Side-chain swaps in a minibinder against ABC-three component system middle component 6

The target is ABC-three component system middle component 6, from an unclassified Microbacterium.

Target sequence: MILPDKYTPASDSLLGQGAQMLADRPTDESTVSETWVRFSARYPDAPFDRFLEAMSLLFMLGAVRFELGTLRWSTHEA

Starting minibinder sequence: SPSLEEQLERAIRRYYRTKRALRRAGRPVTKESLREPFRETDRLARALIREAAAEDGVEEEDEEESEEEFERQLDEVADAVFGQ

Predicted structure:
């Protein structure tokens, strides 16, 4: 059996990259610079615009918020 | 004038408020039905991250931001949020 869609594995998808950023997040907060360094290390071929897309996704999902120059990461599992 | 942080917070609240209103009206929650608040939130989030990165000395290399390119990137984020 042949699956047709294998051009966007999870590691290359925006959703997969956003999920990995959450898995890699520090306990509560990080700077944008620290977050970019971690993202770039995991995805060395990803341009800064890809990082912006991933961050936008996380804001839309409520996974992160911005507070006085730093990112606050949500762990809301109630 | 309000900071980008304040603007983004308001945009996120509007986005979720619009989503709730759609559900209460029995209307589908899609990238089309939420297009305007989603678009505004995405633009503000990008602007805020760019501003914060510049403060940290991270320099943006790519910056050819045509309307077509913005729409393409917006659609990719929407697909991740809403599924395709």
């Amino acid at each position: 059996m042949i699956l047709p869609d294998k051009y966007t594995p999870a590691s290359d998808s925006l959703l997969g990259q956003g999920a990995q950023m959450l898995a890699d997040r520090p306990t509560d907060e990080s700077t944008v610079s620290e977050t970019w360094v971690r993202f770039s290390a995991r995805y060395p071929d990803a341009p800064f615009d890809r990082f912006l897309e991933a961050m936008s996704l996380l804001f839309m999902l409520g996974a992160v918020r911005f507070e006085l120059g730093t990112l606050r990461w949500s762990t809301h599992e109630a | 004038s309000p900071s980008l942080e304040e603007q983004l917070e308001r945009a996120i609240r509007r986005y979720y408020r619009t989503k709730r209103a759609l559900r209460r009206a029995g209307r589908p929650v899609t990238k089309e039905s939420l297009r305007e608040p989603f678009r505004e939130t995405d633009r503000l989030a990008r602007a805020l991250i760019r501003e914060a990165a510049a403060e940290d000395g991270v320099e943006e290399e790519d910056e050819e931001e045509s309307e077509e390119e913005f729409e393409r990137q917006l659609d990719e984020v929407a697909d991740a949020v809403f599924g395709q």

All structures and effects on binding described here are computed predictions, not measurements.

The first variant carries D42L in the binder's second helix, where Asp42 hydrogen-bonds to the target's Ser56. Its predicted association with the target is less favorable than that of the parent, the best design so far and here the starting sequence. Leucine rests against Ser56 but cannot hydrogen-bond to its hydroxyl, which probably accounts for the loss. The binder's Ala45 also loses contact with that serine.

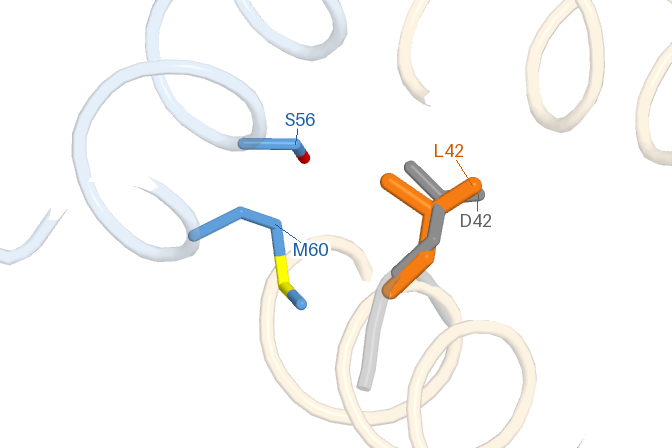
D42L beside target Ser56 and Met60, with the old side chain in gray, the new one in orange and target residues in blue. The close-ups each come from a single predicted structure, whose polar contacts are dashed; only those that persist from model to model count as bonds in the text.

E5R alters the first helix, where Glu5 lies against the target's strand residues Phe66 and Glu67 and hydrogen-bonds to the backbone of Leu68. Predicted recognition of the target is poorer than in the parent. Arg5 only grazes Phe66, and the binder's Ile12 leaves target Phe59. The long, positive side chain seems to settle badly here, despite the acidic Glu67 nearby.

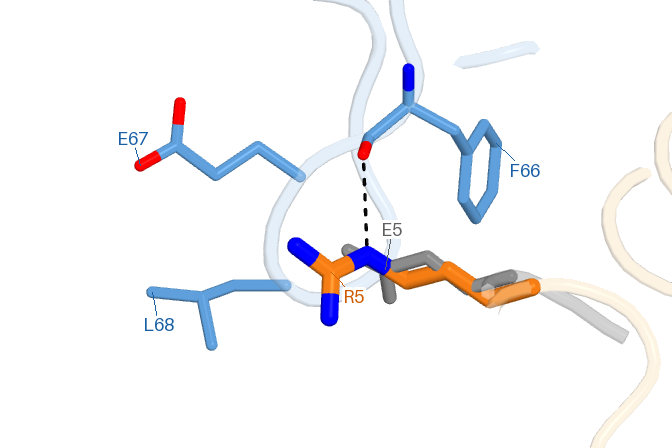
E5R with target Phe66, Glu67 and Leu68.

The next variant pairs E5R with D42M, replacing the binder's hydrogen-bonding partners for both the Leu68 backbone and Ser56 of the target. The computed effect on binding is strongly detrimental, and no reliable placement on the target emerges. Losing polar anchors on separate helices may compound the damage, although the methionine is not tested alone.

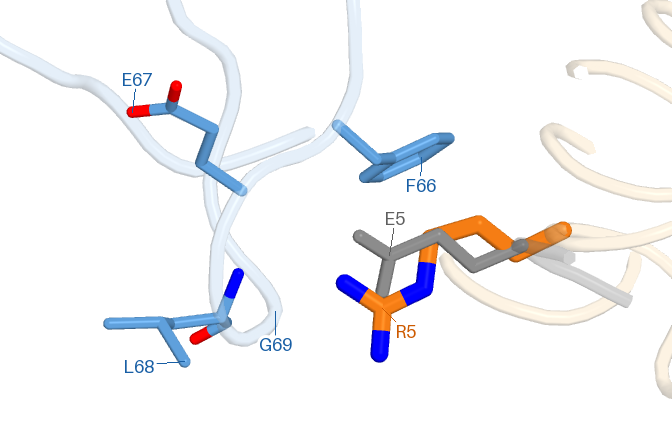
E5R in the double variant, with target Phe66, Glu67, Leu68 and Gly69.

D56R changes a second-helix aspartate that sits against the target's Ser33 and hydrogen-bonds to its backbone. This binder is predicted to hold far more loosely than the parent, and its position on the target is uncertain. A carboxylate can accept a hydrogen bond from a backbone amide, whereas the arginine side chain is a donor, so the reversed chemistry is a plausible cause.

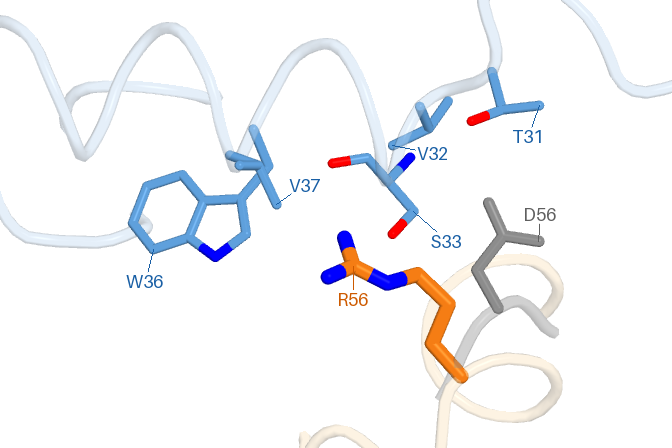
D56R laid onto the parent's pose, with target Thr31, Val32, Ser33, Trp36 and Val37.

R46S shortens a second-helix arginine that only brushes the target's Leu52 and Glu53. In terms of predicted binding, it is a large step backward from the parent, with no dependable bound arrangement. Such faint contacts do not explain the result. Serine may support the helix less well, or leave nearby nonpolar surface uncovered.

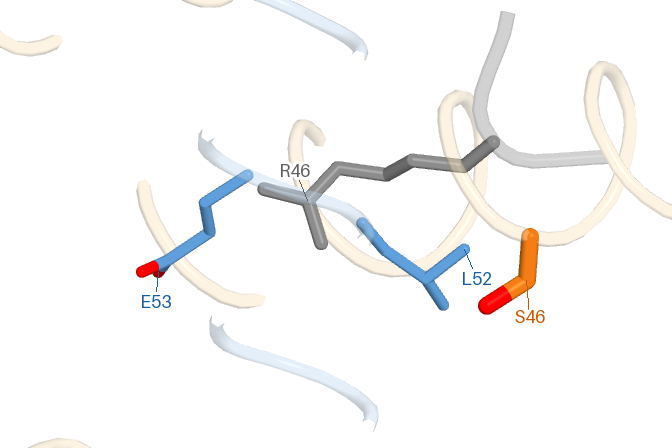
R46S near target Leu52 and Glu53.

I49Y falls in the middle of the same helix, where Ile49 nestles among the target's Val32, Phe51, Leu52, Met55 and Phe59. The modelled association is heavily disfavored relative to the parent, and again the complex cannot be placed with confidence. This hydrophobic pocket probably has neither room for an aromatic ring nor a partner for its hydroxyl.

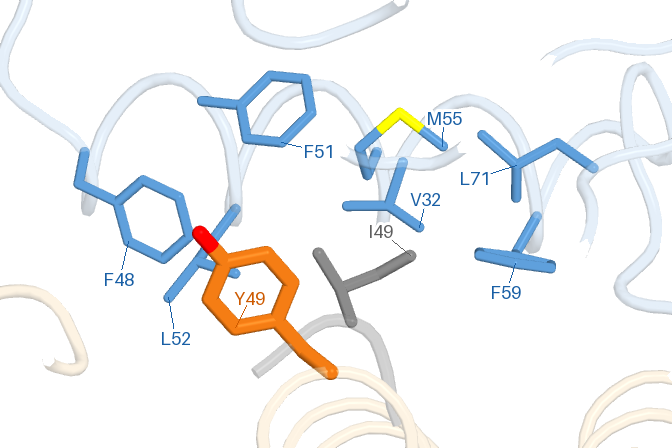
I49Y laid onto the parent's pose, among target Val32, Phe48, Phe51, Leu52, Met55, Phe59 and Leu71.

Y16R replaces a first-helix tyrosine that hydrogen-bonds to the backbone of the target's Met60. Predicted recognition improves over the parent, and this variant becomes the new parent. Arg16 makes only a glancing contact with target Gly62, while the binder's Ala80 loses touch with target Leu15. The contacts do not account for the gain, but they suggest that the tyrosine's hydrogen bond is dispensable.

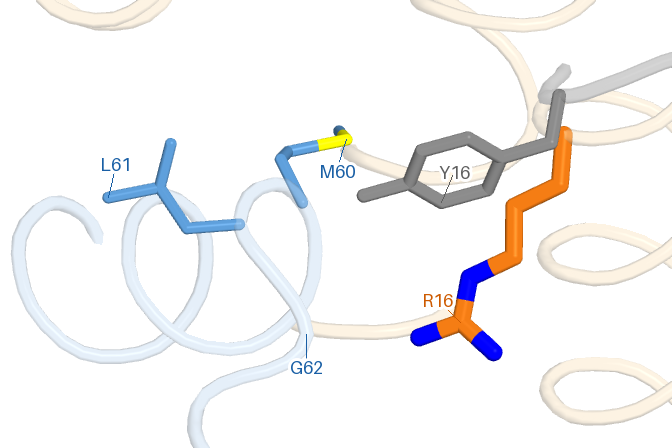
Y16R beside target Met60, Leu61 and Gly62.

V81M lengthens a third-helix valine that rests on the target's Met60. The expected effect on binding is detrimental, so valine stays. Met81 reaches target Leu57 and Leu61 as well as Met60, yet far across the interface the binder's Val58 loses contact with target Ser33. The extra bulk may shift the binder slightly, so that wider local contact brings no better overall fit.

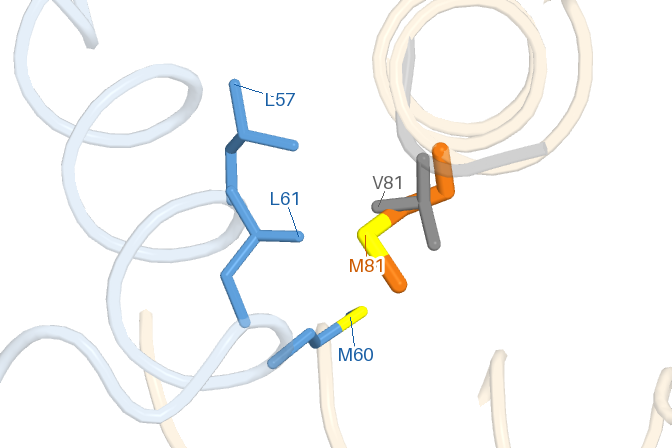
V81M with target Leu57, Met60 and Leu61.

E5D shortens the binder glutamate that touches the target's Phe66, Glu67 and Leu68 backbone. The variant is predicted to bind about as tightly as the parent, which is retained. Asp5 still lies against Phe66 but gives up the other contacts. The Leu68 hydrogen bond therefore appears optional, and arginine's weak contact with Phe66 may be the better explanation for its result.

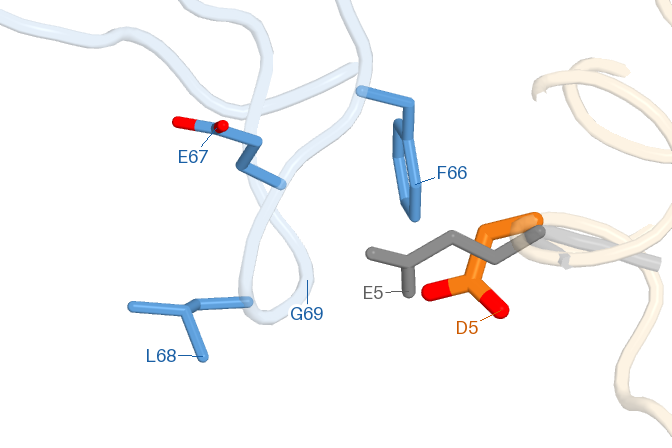
E5D with target Phe66, Glu67, Leu68 and Gly69.

I12L exchanges one isomer for another in the first helix, where Ile12 meets the target's Phe59. For predicted binding, this is an improvement over the parent, and the swap is carried forward. Leu12 meets the same ring, and the only new neighbor relation is an unpromising approach of binder Glu63 to target Asp49. Leucine may fit the ring better or favor the helix more, but the contacts cannot say which.

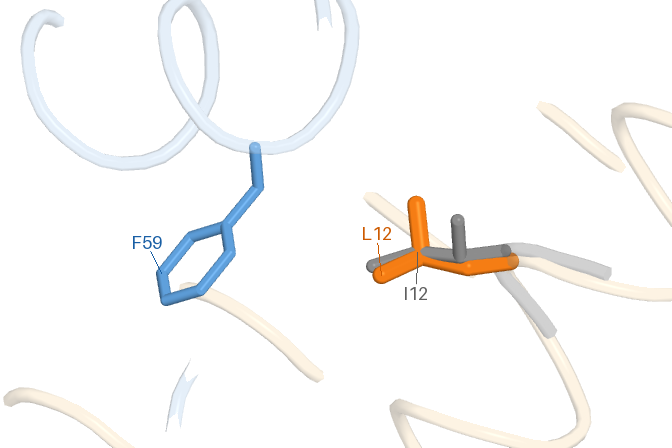
I12L against target Phe59.

A45E and E60F are made together. The binder's Ala45, in the second helix, lies against target Ser56 and Phe59, and Glu60, in the following loop, against target Phe48. Predicted association is much less favorable than the parent's. Glu45 hydrogen-bonds to Ser56 and still touches Phe59, and Phe60 stays on Phe48. However, the binder's Ile49 loses target Phe51, and its Arg50 loses a salt bridge to target Asp49. A large charged group at position 45 may pry the helix out of place, though the two swaps cannot be separated.

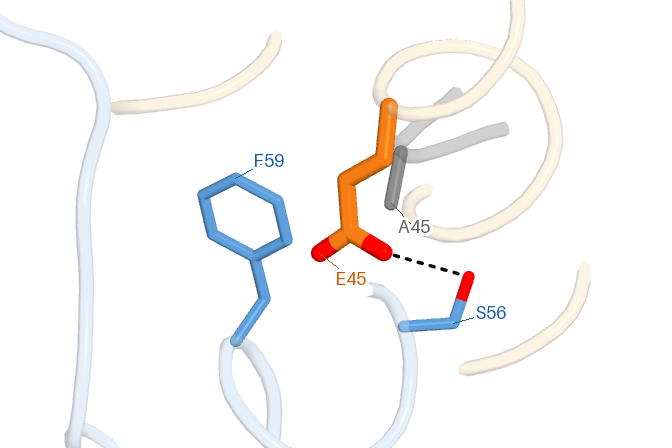
A45E with target Ser56 and Phe59.

F38M and D56E alter opposite ends of the second helix, where Phe38 rests on the target's Met60 and Asp56 hydrogen-bonds to the backbone of its Ser33. Computed recognition is better than in the parent, and both swaps are kept. Met38 remains on Met60. Glu56 lies against Val32 and Ser33, hydrogen-bonding to the backbone of each and to the serine side chain. The binder's Arg46 also settles onto target Leu52, and its Val77 onto Met60. The longer acid plausibly reaches its partners more easily, but neither swap can be credited alone.

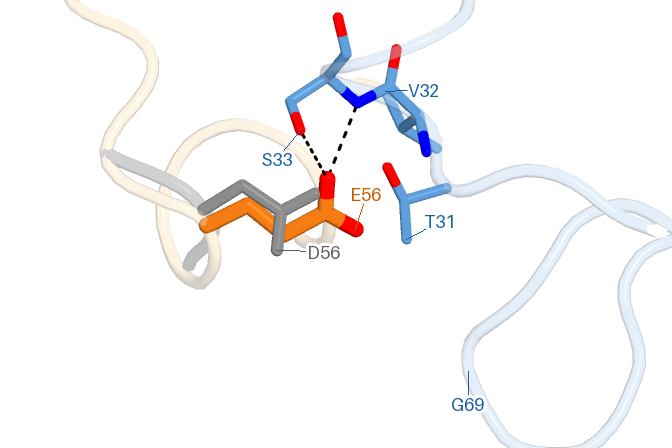
D56E with target Thr31, Val32, Ser33 and Gly69.

E5Q removes the charge from the binder glutamate lying along the target's Phe66, Glu67 and Leu68. The predicted effect on binding is neutral, and the parent is unchanged. Gln5 rests on Phe66 and hydrogen-bonds to that residue's backbone instead of Leu68's. Negative charge thus seems unnecessary here, and what the tolerated side chains share is steady contact with Phe66.

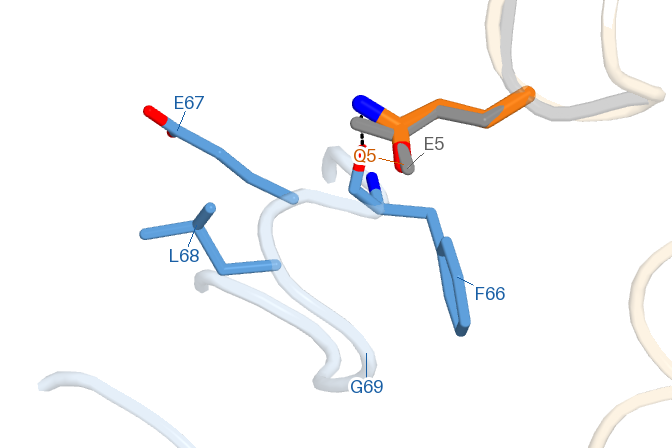
E5Q with target Phe66, Glu67, Leu68 and Gly69.

R46M replaces the binder arginine that now lies on the target's Leu52. This variant is expected to bind on a par with the parent and is not adopted. Met46 covers the same leucine. Taken with the serine result, this suggests that the position needs a long, helix-friendly side chain more than a positive charge.

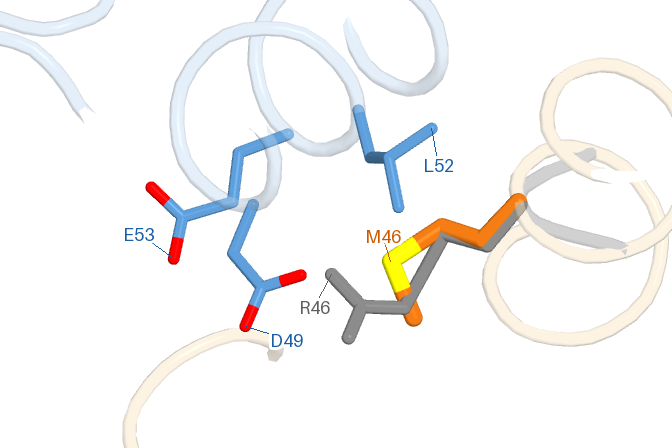
R46M with target Asp49, Leu52 and Glu53.

E9N changes a first-helix glutamate that only skims the target's Arg65 and Phe66. In predicted binding it is neither a gain nor a loss, so the parent stands. Asn9 keeps just a faint contact with Phe66. Any attraction between the glutamate and Arg65 apparently contributes little at this edge of the interface.

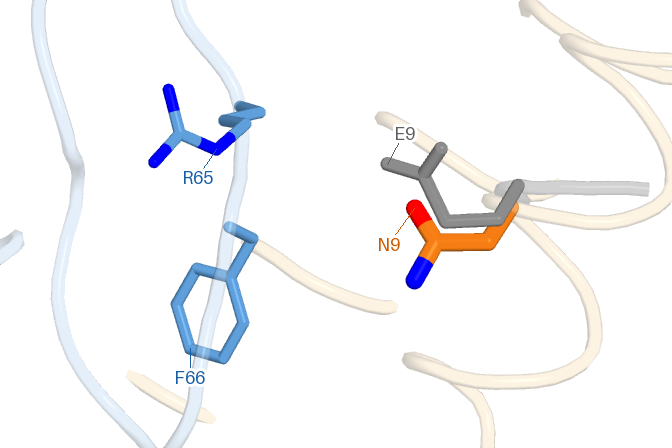
E9N near target Arg65 and Phe66.

T41V and E60L replace two polar binder residues with nonpolar ones: Thr41 in the second helix touches target Met60, and Glu60 in the loop touches target Phe48. The modelled association is level with the parent's, and neither swap is kept. Val41 and Leu60 retain the same partners. Unless their effects cancel, the original side chains probably supply enough nonpolar surface already.

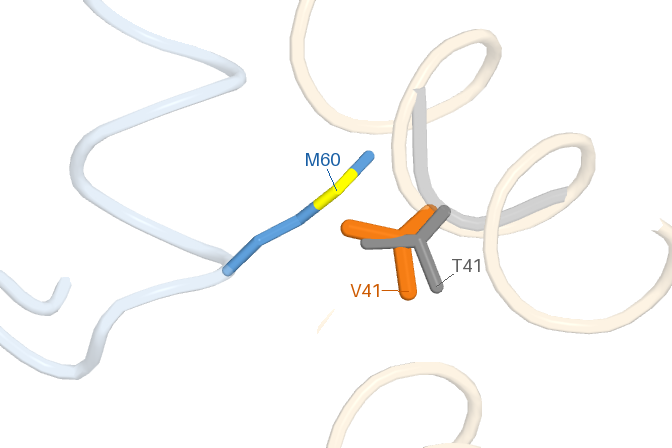
T41V beside target Met60.

Y15S is combined with R50F. Tyr15, in the binder's first helix, now rests on target Met60, while Arg50, in its second, lies on target Leu52 and forms a salt bridge with Asp49. Predicted recognition is far poorer than in the parent. Ser15 has no lasting contact, and Phe50 turns to target Phe48. The binder's Arg46 takes over the bridge to Asp49, but its Glu76 loses one to the target's own Arg50. Both the uncovering of Met60 and the rearranged charge pairs may contribute.

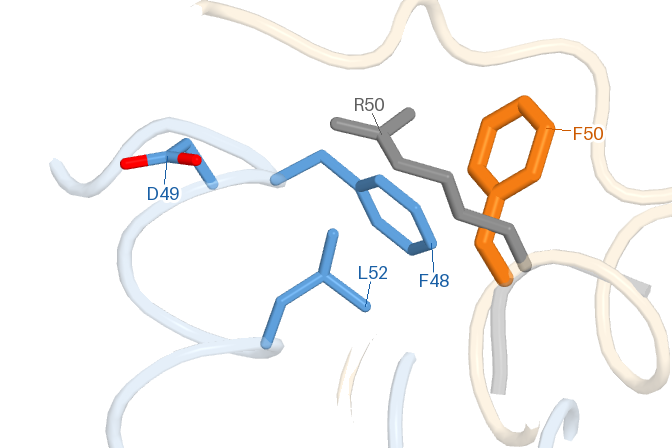
R50F with target Phe48, Asp49 and Leu52.

E76D and A80K both lie in the third helix. Glu76 touches the target's Leu14 and forms a salt bridge with its Arg50, close to the like-charged Glu53, while Ala80 fits against target Leu14, Leu15 and Leu57. The computed effect on binding is unfavorable, and the parent is kept. Asp76 preserves the bridge but leaves Leu14 and presses on Glu53, Lys80 stays among the leucines, and the binder's Val77 loses Leu14. Crowded acids, a charge in a hydrophobic patch, or both could be responsible.

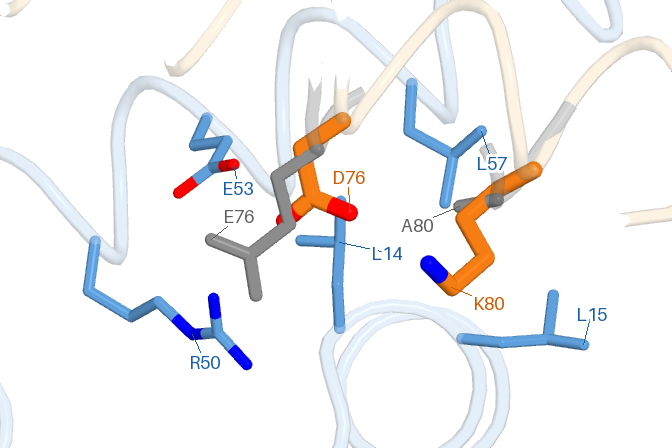
E76D and A80K with target Leu14, Leu15, Arg50, Glu53 and Leu57.

The best design overall carries I12L, Y16R, F38M and D56E. It is predicted to bind far better than the starting sequence, with a confidently modelled interface.

Final sequence: SPSLEEQLERALRRYRRTKRALRRAGRPVTKESLREPMRETDRLARALIREAAAEEGVEEEDEEESEEEFERQLDEVADAVFGQ

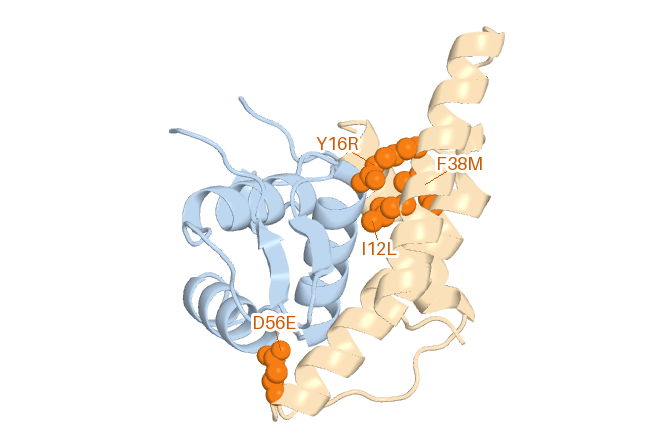
The whole final complex, with the target in pale blue, the binder in pale orange and side chains that differ from the start as orange spheres.

The predictions favor a binder whose second helix carries a close-fitting hydrophobic center. Ile49 fills the pocket formed by the target's Val32, Phe51, Leu52, Met55 and Phe59, flanked by the small binder residues Ala45 and Ala52. Leucines at binder positions 8 and 12 cover target Phe59, while the binder's Tyr15, Met38, Thr41, Val77 and Val81 surround target Met60. Position 46 suits a long side chain over target Leu52, and position 80 is best left as alanine against the target's leucines.

Around this center, the predictions favor well-placed polar partners: Asp42 for target Ser56, an acid at position 56 (glutamate in the best design) for the Val32 and Ser33 backbone, and the binder's Arg50 and Glu76 for the target's Asp49 and Arg50, although those salt bridges are probed only in paired swaps. Position 5 accepts glutamate, aspartate or glutamine against target Phe66, and position 16 does better with arginine than tyrosine.

The changes to avoid are arginine at binder positions 5 and 56, a nonpolar residue at 42, serine at 46, tyrosine at 49 and methionine at 81. Less certainly, the predictions also argue against large charged residues at 45 and 80. On this target, extra bulk tends to cost predicted binding even when it adds contacts, so side chains that fit the available space are the safer choice.